The target is the blue light- and temperature-regulated antirepressor YcgF from Verrucomicrobiota: MSLVRLLYVSHLAKGCGPDELGKILEVSRRNNRKNGVTGALCYSARGFLQCLEGPAAAVNQLYRTIARDDRHLDVTLLDYADIQTRAFGDWSMAYVREDEIDRKILKRIRGAESFDPFDMAAGEAMDLLKEVVRERKEFLARQQAASED

The starting antibody Fv, numbered sequentially along each chain: VH: DVQLQESGPSLVKPSQTLSLTCSVTGDSILLYGWSWIRKFPGNRLEYMGFVDYDGKTYYNPSLKSRISITRDTSKNQYYLDLNSVTTEDTATYYCANFTLKYWGQGTLVTVSA VL: DIVLTQSPATLSVTPGNSVSLSCRASQSVGTSLHWYQQKSHESPRLLIKYADRLESGIPSRFSGSGSGTDFTLSINSVETEDFGMYFCQQYNRALSTFGGGTKLEIK

In silico complex, binder last:
Amino acid sequence: MSLVRLLYVSHLAKGCGPDELGKILEVSRRNNRKNGVTGALCYSARGFLQCLEGPAAAVNQLYRTIARDDRHLDVTLLDYADIQTRAFGDWSMAYVREDEIDRKILKRIRGAESFDPFDMAAGEAMDLLKEVVRERKEFLARQQAASED
Amino acid sequence: DVQLQESGPSLVKPSQTLSLTCSVTGDSILLYGWSWIRKFPGNRLEYMGFVDYDGKTYYNPSLKSRISITRDTSKNQYYLDLNSVTTEDTATYYCANFTLKYWGQGTLVTVSA
Amino acid sequence: DIVLTQSPATLSVTPGNSVSLSCRASQSVGTSLHWYQQKSHESPRLLIKYADRLESGIPSRFSGSGSGTDFTLSINSVETEDFGMYFCQQYNRALSTFGGGTKLEIK
Repeated sequence: MSLVRLLYVSHLAKGCGPDELGKILEVSRRNNRKNGVTGALCYSARGFLQCLEGPAAAVNQLYRTIARDDRHLDVTLLDYADIQTRAFGDWSMAYVREDEIDRKILKRIRGAESFDPFDMAAGEAMDLLKEVVRERKEFLARQQAASED
Repeated sequence: DVQLQESGPSLVKPSQTLSLTCSVTGDSILLYGWSWIRKFPGNRLEYMGFVDYDGKTYYNPSLKSRISITRDTSKNQYYLDLNSVTTEDTATYYCANFTLKYWGQGTLVTVSA
Repeated sequence: DIVLTQSPATLSVTPGNSVSLSCRASQSVGTSLHWYQQKSHESPRLLIKYADRLESGIPSRFSGSGSGTDFTLSINSVETEDFGMYFCQQYNRALSTFGGGTKLEIK
């Protein structure tokens, strides 16, 4: 059974605000857990950047659903590849909001302090997602340890 | 624009539970983590804890046995319960988003017999 | 717990002069140190994120520097609207903590 990674960007349709995005994320996490899909999503006013990892059939079906969803505009595939290991295997869908990204990460990867997913090469976008999710995981682990103390 | 508003009692008796509500407009509580902070007389700020966007909670260890942060996603509200209060819990209580960019106006709660 | 020590506790300044406020952490917080202003009867206002990043809408006379344990907030040519309390805050390690504050007041 081959694992694949799919990386795409899109715009949020007009009239689709934070309430709708919150509901999408809840449903996404539940369905992804059921279908063996993992990934990460970074969101800004300028667009979505999302990585999906899992069995090819599940990932391909999910991408077709996203491409037909009228809440996503300008859906653009950045990369699709066979993989041996998941980058986001601990997450049914990691979520990072643009204003929570350390600007020094953006500067290191892009040479700039702003996030524009439609202006990123696939390698840059993947590096960004990996770095911000790693930082979030480490942060939450420290908070959990402090709370248990 | 994101706006936060605290509501609840201004006076609580010792040993009771202090219960506050934060109402959020302009964003979904599902898309952020949300915090409670308090400021004591004398201008000392204390971070009390937060609830993350997936509902998991993280509390200041000094409050862990007494604090509960919960939310109601259908009302776009989150809550603070602080049990067994004493006069040392007298403070101005603020709700804020996780990164402390957006703050409520603050509500003074006095704990007195 | 990470203790943030702010100095001086009070700083008196004539408008037009420049000042620097210090925040020292008991352990390294990397660049995860943030600065807030709180005027009387107002909520805290975020000025600087990640040690040196000016928040949108904050006047450019405010700047921040430092990393690790030593951090500085600078105000170039203080204006009368700048008087009030200033707090530093970290959330790199353990649960977030705040400094004790510096009161900026008119000389």

All structures and binding outcomes here are computed predictions, with no experimental measurements behind them.

Round 1. What happens with tryptophan in place of heavy Tyr58 and isoleucine in place of heavy Phe98? The tyrosine lies against the target's Leu140, Gln143 and Gln144, and the phenylalanine against its Arg136 and Phe139.

Result: Predicted affinity decreases sharply, and no reliable complex emerges. One or both rings may fit this target helix closely.

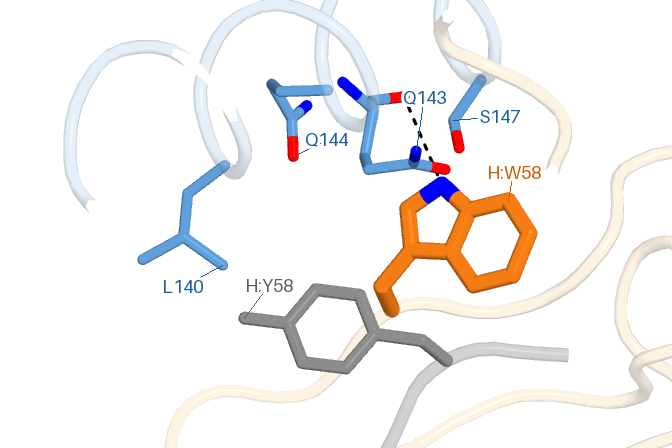
Tryptophan in place of heavy Tyr58 near target Leu140, Gln143 and Gln144, with old side chains gray, new ones orange and target residues blue. Throughout, dashed lines are the polar contacts of just the one model drawn; some don't hold up in repeat predictions, and the text doesn't count them.

Round 2. How about arginine in place of heavy Leu30 and isoleucine in place of light Ser96? The leucine rests on target Gly22 and Glu26, while the serine grazes Gln143.

Result: A predicted loss. The binding geometry is too uncertain to explain it.

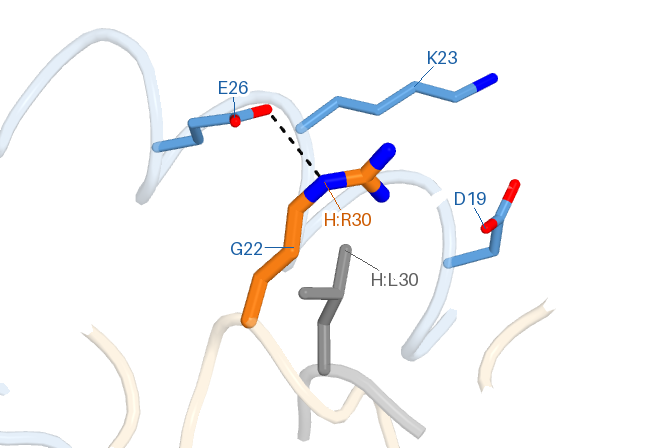
Arginine in place of heavy Leu30, near target Gly22 and Glu26.

Round 3. What about isoleucine in place of heavy Thr99 and threonine in place of light Arg53? The first position brushes target Glu100, and the second presses against target Arg103.

Result: A large predicted gain, making this the best design so far. Heavy Ile99 lies against target Asp99 and Glu100, light Thr53 still meets Arg103, and light Tyr50 gains a hydrogen bond to the Glu100 backbone. Fuller packing and removal of an arginine-arginine repulsion may both help, although light Lys49 now sits near Arg103.

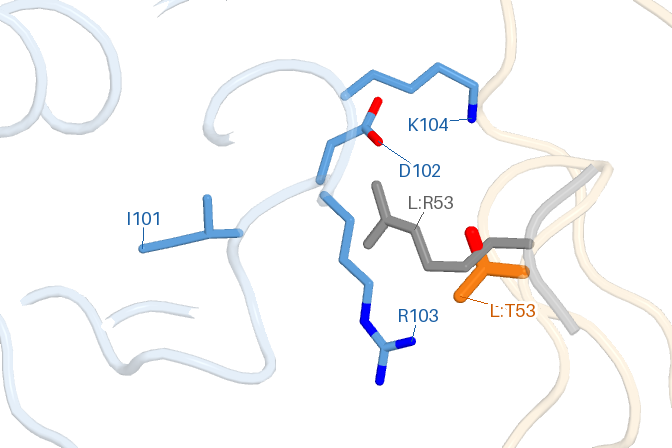
Threonine in place of light Arg53, near target Asp102, Arg103 and Lys104.

Round 4. What follows from glycine in place of heavy Phe98, arginine in place of light Tyr50 and valine in place of light Tyr91? Heavy Phe98 contacts target Glu100, Arg136 and Phe139. Light Tyr50 binds along target Glu100, Asp102 and Lys104, and light Tyr91 touches Phe139.

Result: Predicted affinity is much lower, with no dependable model of the complex. Removing three rings probably sacrifices too much packing.

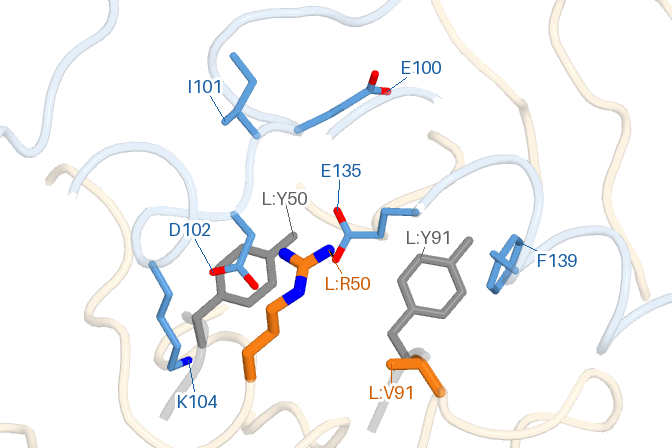
Arginine in place of light Tyr50 and valine in place of light Tyr91, near target Glu100, Asp102 and Phe139.

Round 5. How does the heavy chain fare with tyrosine in place of Asp27, tryptophan in place of Phe50 and isoleucine in place of Phe98? They respectively form a salt bridge with target Arg97, touch Gln143, and contact Glu100, Arg136 and Phe139.

Result: The set is predicted to be very harmful, and its placement is unresolved. Heavy Ile98 also featured in round 1, making it a suspect alongside the missing charge.

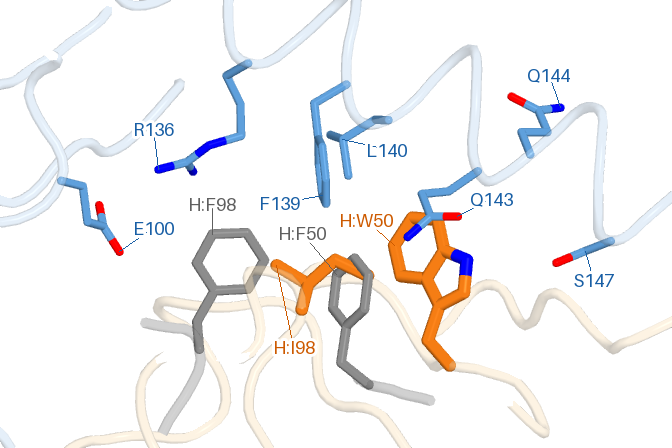
Tryptophan in place of heavy Phe50 and isoleucine in place of heavy Phe98, near target Arg136, Phe139 and Gln143.

Round 6. What if the heavy chain takes asparagine in place of Asp52, phenylalanine in place of Tyr53 and valine in place of Tyr58? The aspartate pairs with target Arg136. The first tyrosine meets target Arg29 and Tyr95, and the second covers Leu140, Gln143 and Gln144.

Result: A steep predicted loss, without a trustworthy structure. Asparagine cannot form a salt bridge and valine offers less surface, so either could contribute.

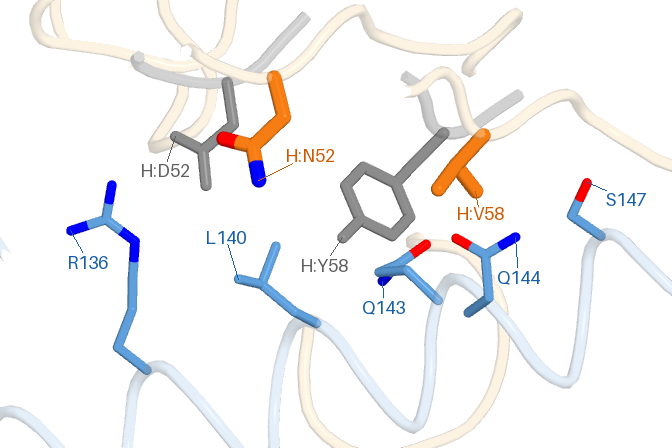
Valine in place of heavy Tyr58 and asparagine in place of heavy Asp52, near target Arg136, Leu140 and Gln143.

Round 7. What about glutamate in place of heavy Asp27, leucine in place of light Tyr91 and lysine in place of light Arg93? These respectively pair with target Arg97, touch Phe139, and skim Arg142 and Gln143.

Result: The substitutions are predicted to be harmless but offer no clear gain, and are not kept. Glutamate preserves the salt bridge and leucine still meets target Phe139, suggesting that similar chemistry suffices.

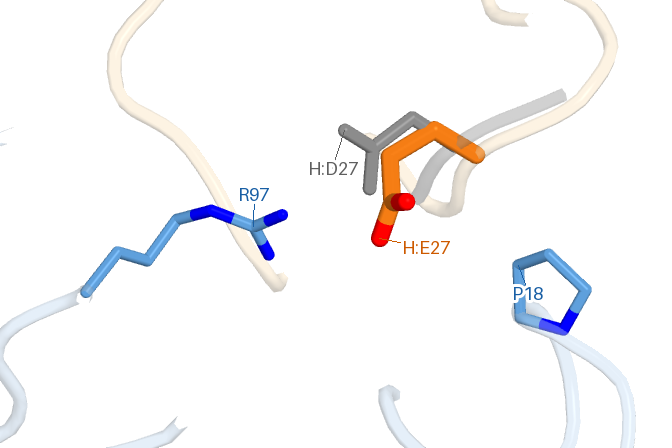
Glutamate in place of heavy Asp27, near target Pro18 and Arg97.

Round 8. What comes of serine in place of heavy Gly33 and glycine in place of light Asn92? Heavy Gly33 has no lasting target contact, while light Asn92 hydrogen-bonds to target Arg142 through both backbone and side chain.

Result: Predicted affinity decreases. The serine bonds to target Arg136, but only the backbone bond to Arg142 survives, and heavy Leu31 loses its backbone bond to Arg97. The added side chain may displace its loop.

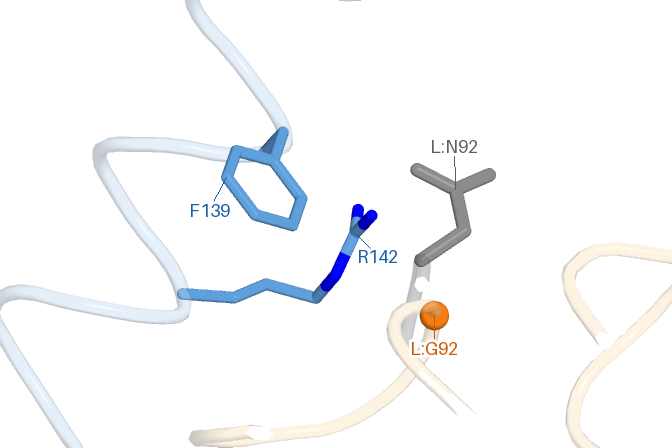
Glycine in place of light Asn92, near target Phe139 and Arg142.

Round 9. And if the light chain takes lysine in place of Ser32, asparagine in place of Tyr91 and glycine in place of Asn92? The serine makes no persistent contact, the tyrosine touches target Phe139, and the asparagine bonds to Arg142.

Result: Predicted affinity increases, and all three carry forward. Light Lys32 approaches the similarly charged target Arg142, and light Asn91 only grazes Phe139, so the contacts do not explain the gain. Light Gly92 keeps the backbone bond and appears tolerable here.

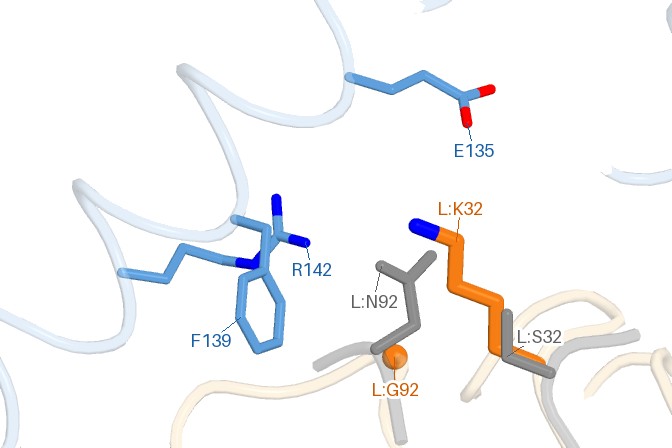
Glycine in place of light Asn92 and lysine in place of light Ser32, near target Glu135, Phe139 and Arg142.

Round 10. What is the effect of glutamate in place of heavy Tyr58 and glutamine in place of light Asp52? The tyrosine covers target Leu140, Gln143 and Gln144, and the aspartate pairs with Lys104.

Result: The pair is computed to be strongly unfavorable, with no settled binding mode. A charge likely suits target Leu140 poorly, and neutral glutamine cannot keep the salt bridge.

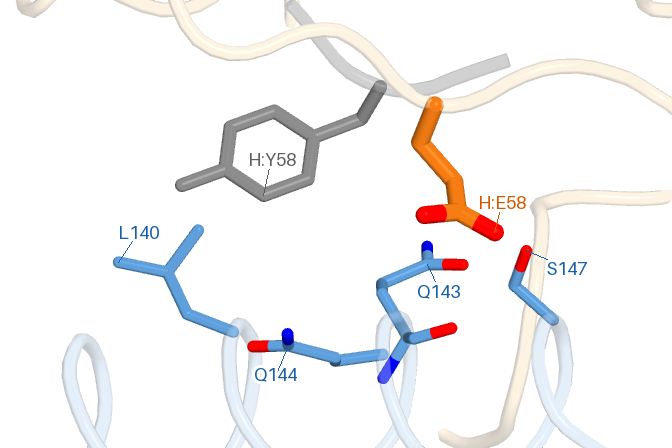
Glutamate in place of heavy Tyr58, near target Leu140, Gln143 and Gln144.

Round 11. How about arginine in place of heavy Leu31, lysine in place of heavy Tyr59 and valine in place of light Thr53? The leucine nestles among target Pro18, Leu21, Gly22, Leu25 and Tyr95, with backbone bonds to Tyr95 and Arg97. The tyrosine's backbone bonds to target Ser147, and the threonine touches Arg103.

Result: Predicted affinity falls far, and the docking is uncertain. Putting arginine in a largely nonpolar pocket is a plausible cause.

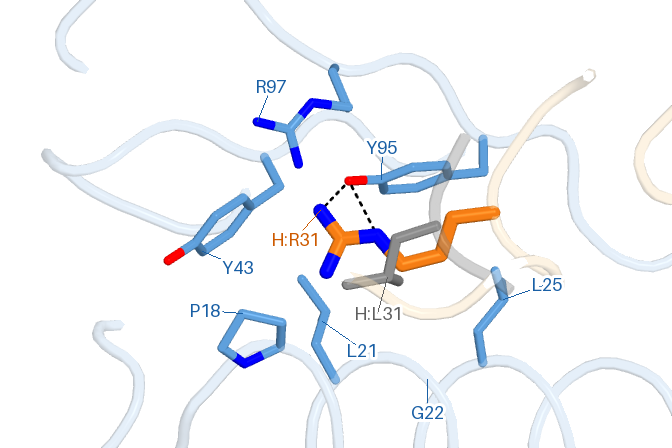
Arginine in place of heavy Leu31, near target Pro18, Leu21, Leu25 and Tyr95.

Round 12. What happens with threonine in place of heavy Leu31, phenylalanine in place of heavy Tyr32 and glutamine in place of light Asp52? The leucine fills that pocket, the tyrosine contacts target Arg97 and Glu100 and hydrogen-bonds to Asp99, and the aspartate pairs with Lys104.

Result: A large predicted loss. Of the pocket residues, threonine reaches only Tyr95, probably being too short. The bond to target Asp99 and the salt bridges to Lys104 and Arg136 also disappear.

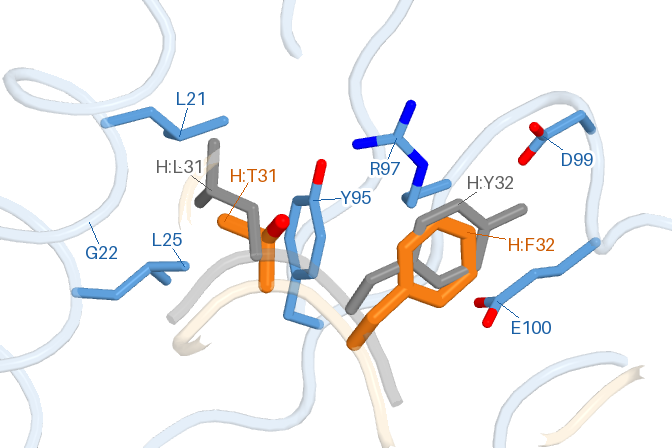
Threonine in place of heavy Leu31 and phenylalanine in place of heavy Tyr32, near target Leu21, Tyr95 and Asp99.

Round 13. What about histidine in place of heavy Tyr32 and tyrosine in place of light Asn91? The former position spans target Arg97, Asp99 and Glu100, and the latter brushes Phe139.

Result: Predicted affinity is lower. Histidine touches only target Arg97, while the restored tyrosine regains Phe139. That extra packing apparently does not ensure a gain, though the two effects cannot be separated.

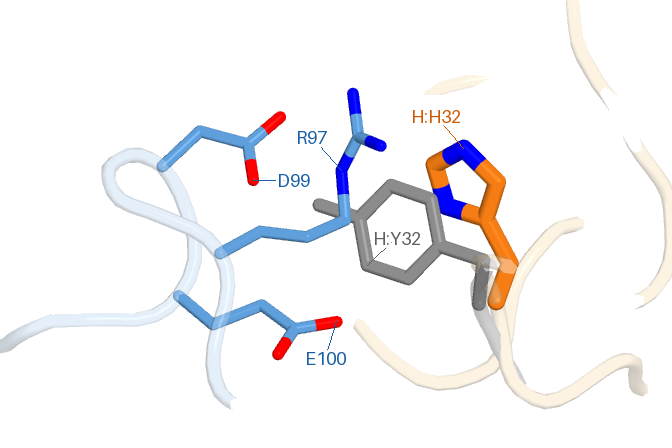
Histidine in place of heavy Tyr32, near target Arg97, Asp99 and Glu100.

Round 14. What if the heavy chain has tryptophan in place of Asp27, glutamine in place of Asp52 and leucine in place of Tyr58? The aspartates pair with target Arg97 and Arg136, and the tyrosine covers Leu140, Gln143 and Gln144.

Result: This is predicted to be severely harmful, and yields no convincing complex. Giving up two salt bridges and a ring is probably too costly.

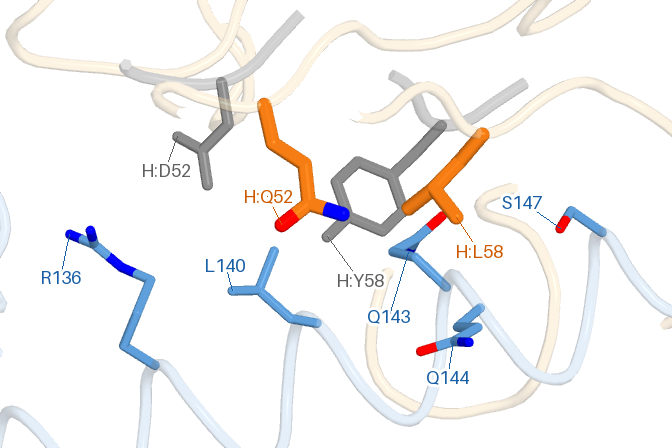
Leucine in place of heavy Tyr58 and glutamine in place of heavy Asp52, near target Arg136, Leu140 and Gln143.

Round 15. How does the heavy chain respond to leucine in place of Phe50, proline in place of Tyr58 and arginine in place of Ile99? The rings together cover target Phe139, Leu140, Gln143 and Gln144, while the isoleucine meets Asp99 and Glu100.

Result: Predicted affinity drops steeply. Arginine finds a salt bridge with target Glu135, but leucine and proline touch only Gln143. The lost nonpolar packing likely outweighs the new pairing.

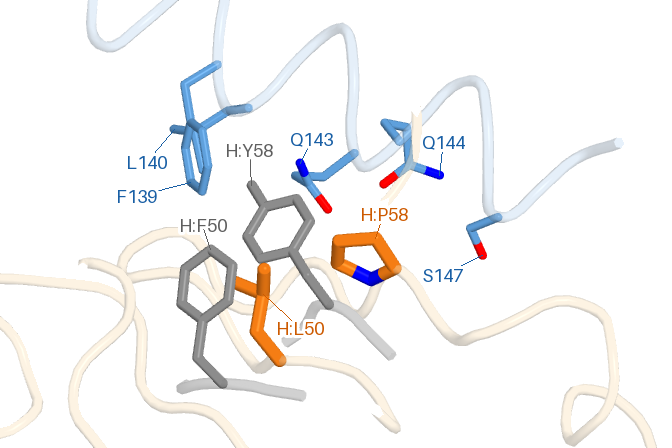
Proline in place of heavy Tyr58 and leucine in place of heavy Phe50, near target Phe139, Leu140 and Gln143.

Round 16. What follows from glutamate in place of heavy Tyr53, arginine in place of light Tyr50 and tryptophan in place of light Gly92? The heavy tyrosine rests on target Arg29 and Tyr95, the light one binds Glu100, Asp102 and Lys104, and the glycine bonds to Arg142.

Result: A major predicted loss. Glutamate pairs with target Arg136 and tryptophan leans on Arg142, but arginine keeps only Asp102. Heavy Leu31 also loses both backbone bonds, suggesting a shifted fit.

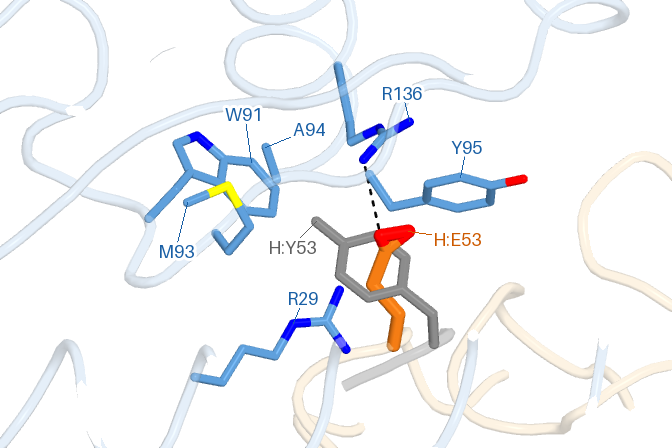
Glutamate in place of heavy Tyr53, near target Arg29, Tyr95 and Arg136.

Round 17. What about glycine in place of heavy Tyr32, glutamine in place of light Arg93 and valine in place of light Leu95? The tyrosine contacts target Arg97, Asp99 and Glu100, while the others skim Arg142 and Gln143, respectively.

Result: The combination is computed to be favorable and is kept. All three new residues make only glancing contacts, leaving the gain unexplained, though less positive charge near target Arg142 might help. The bond to Asp99 appears dispensable, so its absence alone is unlikely to explain rounds 12 and 13.

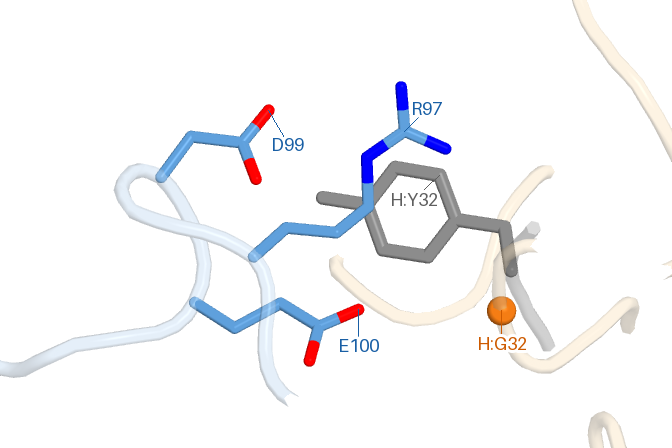
Glycine in place of heavy Tyr32, near target Arg97, Asp99 and Glu100.

The best design overall combines rounds 3, 9 and 17, with much higher predicted affinity than the start: VH: DVQLQESGPSLVKPSQTLSLTCSVTGDSILLGGWSWIRKFPGNRLEYMGFVDYDGKTYYNPSLKSRISITRDTSKNQYYLDLNSVTTEDTATYYCANFILKYWGQGTLVTVSA VL: DIVLTQSPATLSVTPGNSVSLSCRASQSVGTKLHWYQQKSHESPRLLIKYADTLESGIPSRFSGSGSGTDFTLSINSVETEDFGMYFCQQNGQAVSTFGGGTKLEIK

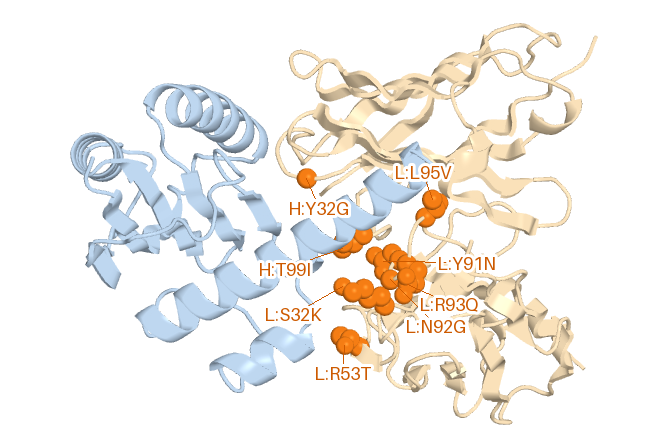
The final complex, with the target pale blue, the antibody pale orange and substituted side chains as orange spheres.

Because substitutions came in groups, the lessons for individual positions are inferences. The predictions favor leucine at heavy 31 for the pocket around target Leu21 and Leu25, and aromatic rings at heavy Phe50, Tyr58 and Phe98 along the helix bearing Phe139 and Leu140. They also favor heavy Tyr53 against target Tyr95, with light Tyr50 and a nonpolar heavy Ile99 beside target Glu100.

Acidic side chains suit heavy 27, heavy 52 and light 52, facing target Arg97, Arg136 and Lys104. A small neutral residue suits light 53 beside target Arg103, and light Lys32 pairs with target Glu135 in the final model. Heavy 32 and light 91 can do without rings, and light 92 can bond through its backbone alone.

The predictions argue against neutralizing those acids, putting charge into the nonpolar patches, or trading well-seated rings for new salt bridges.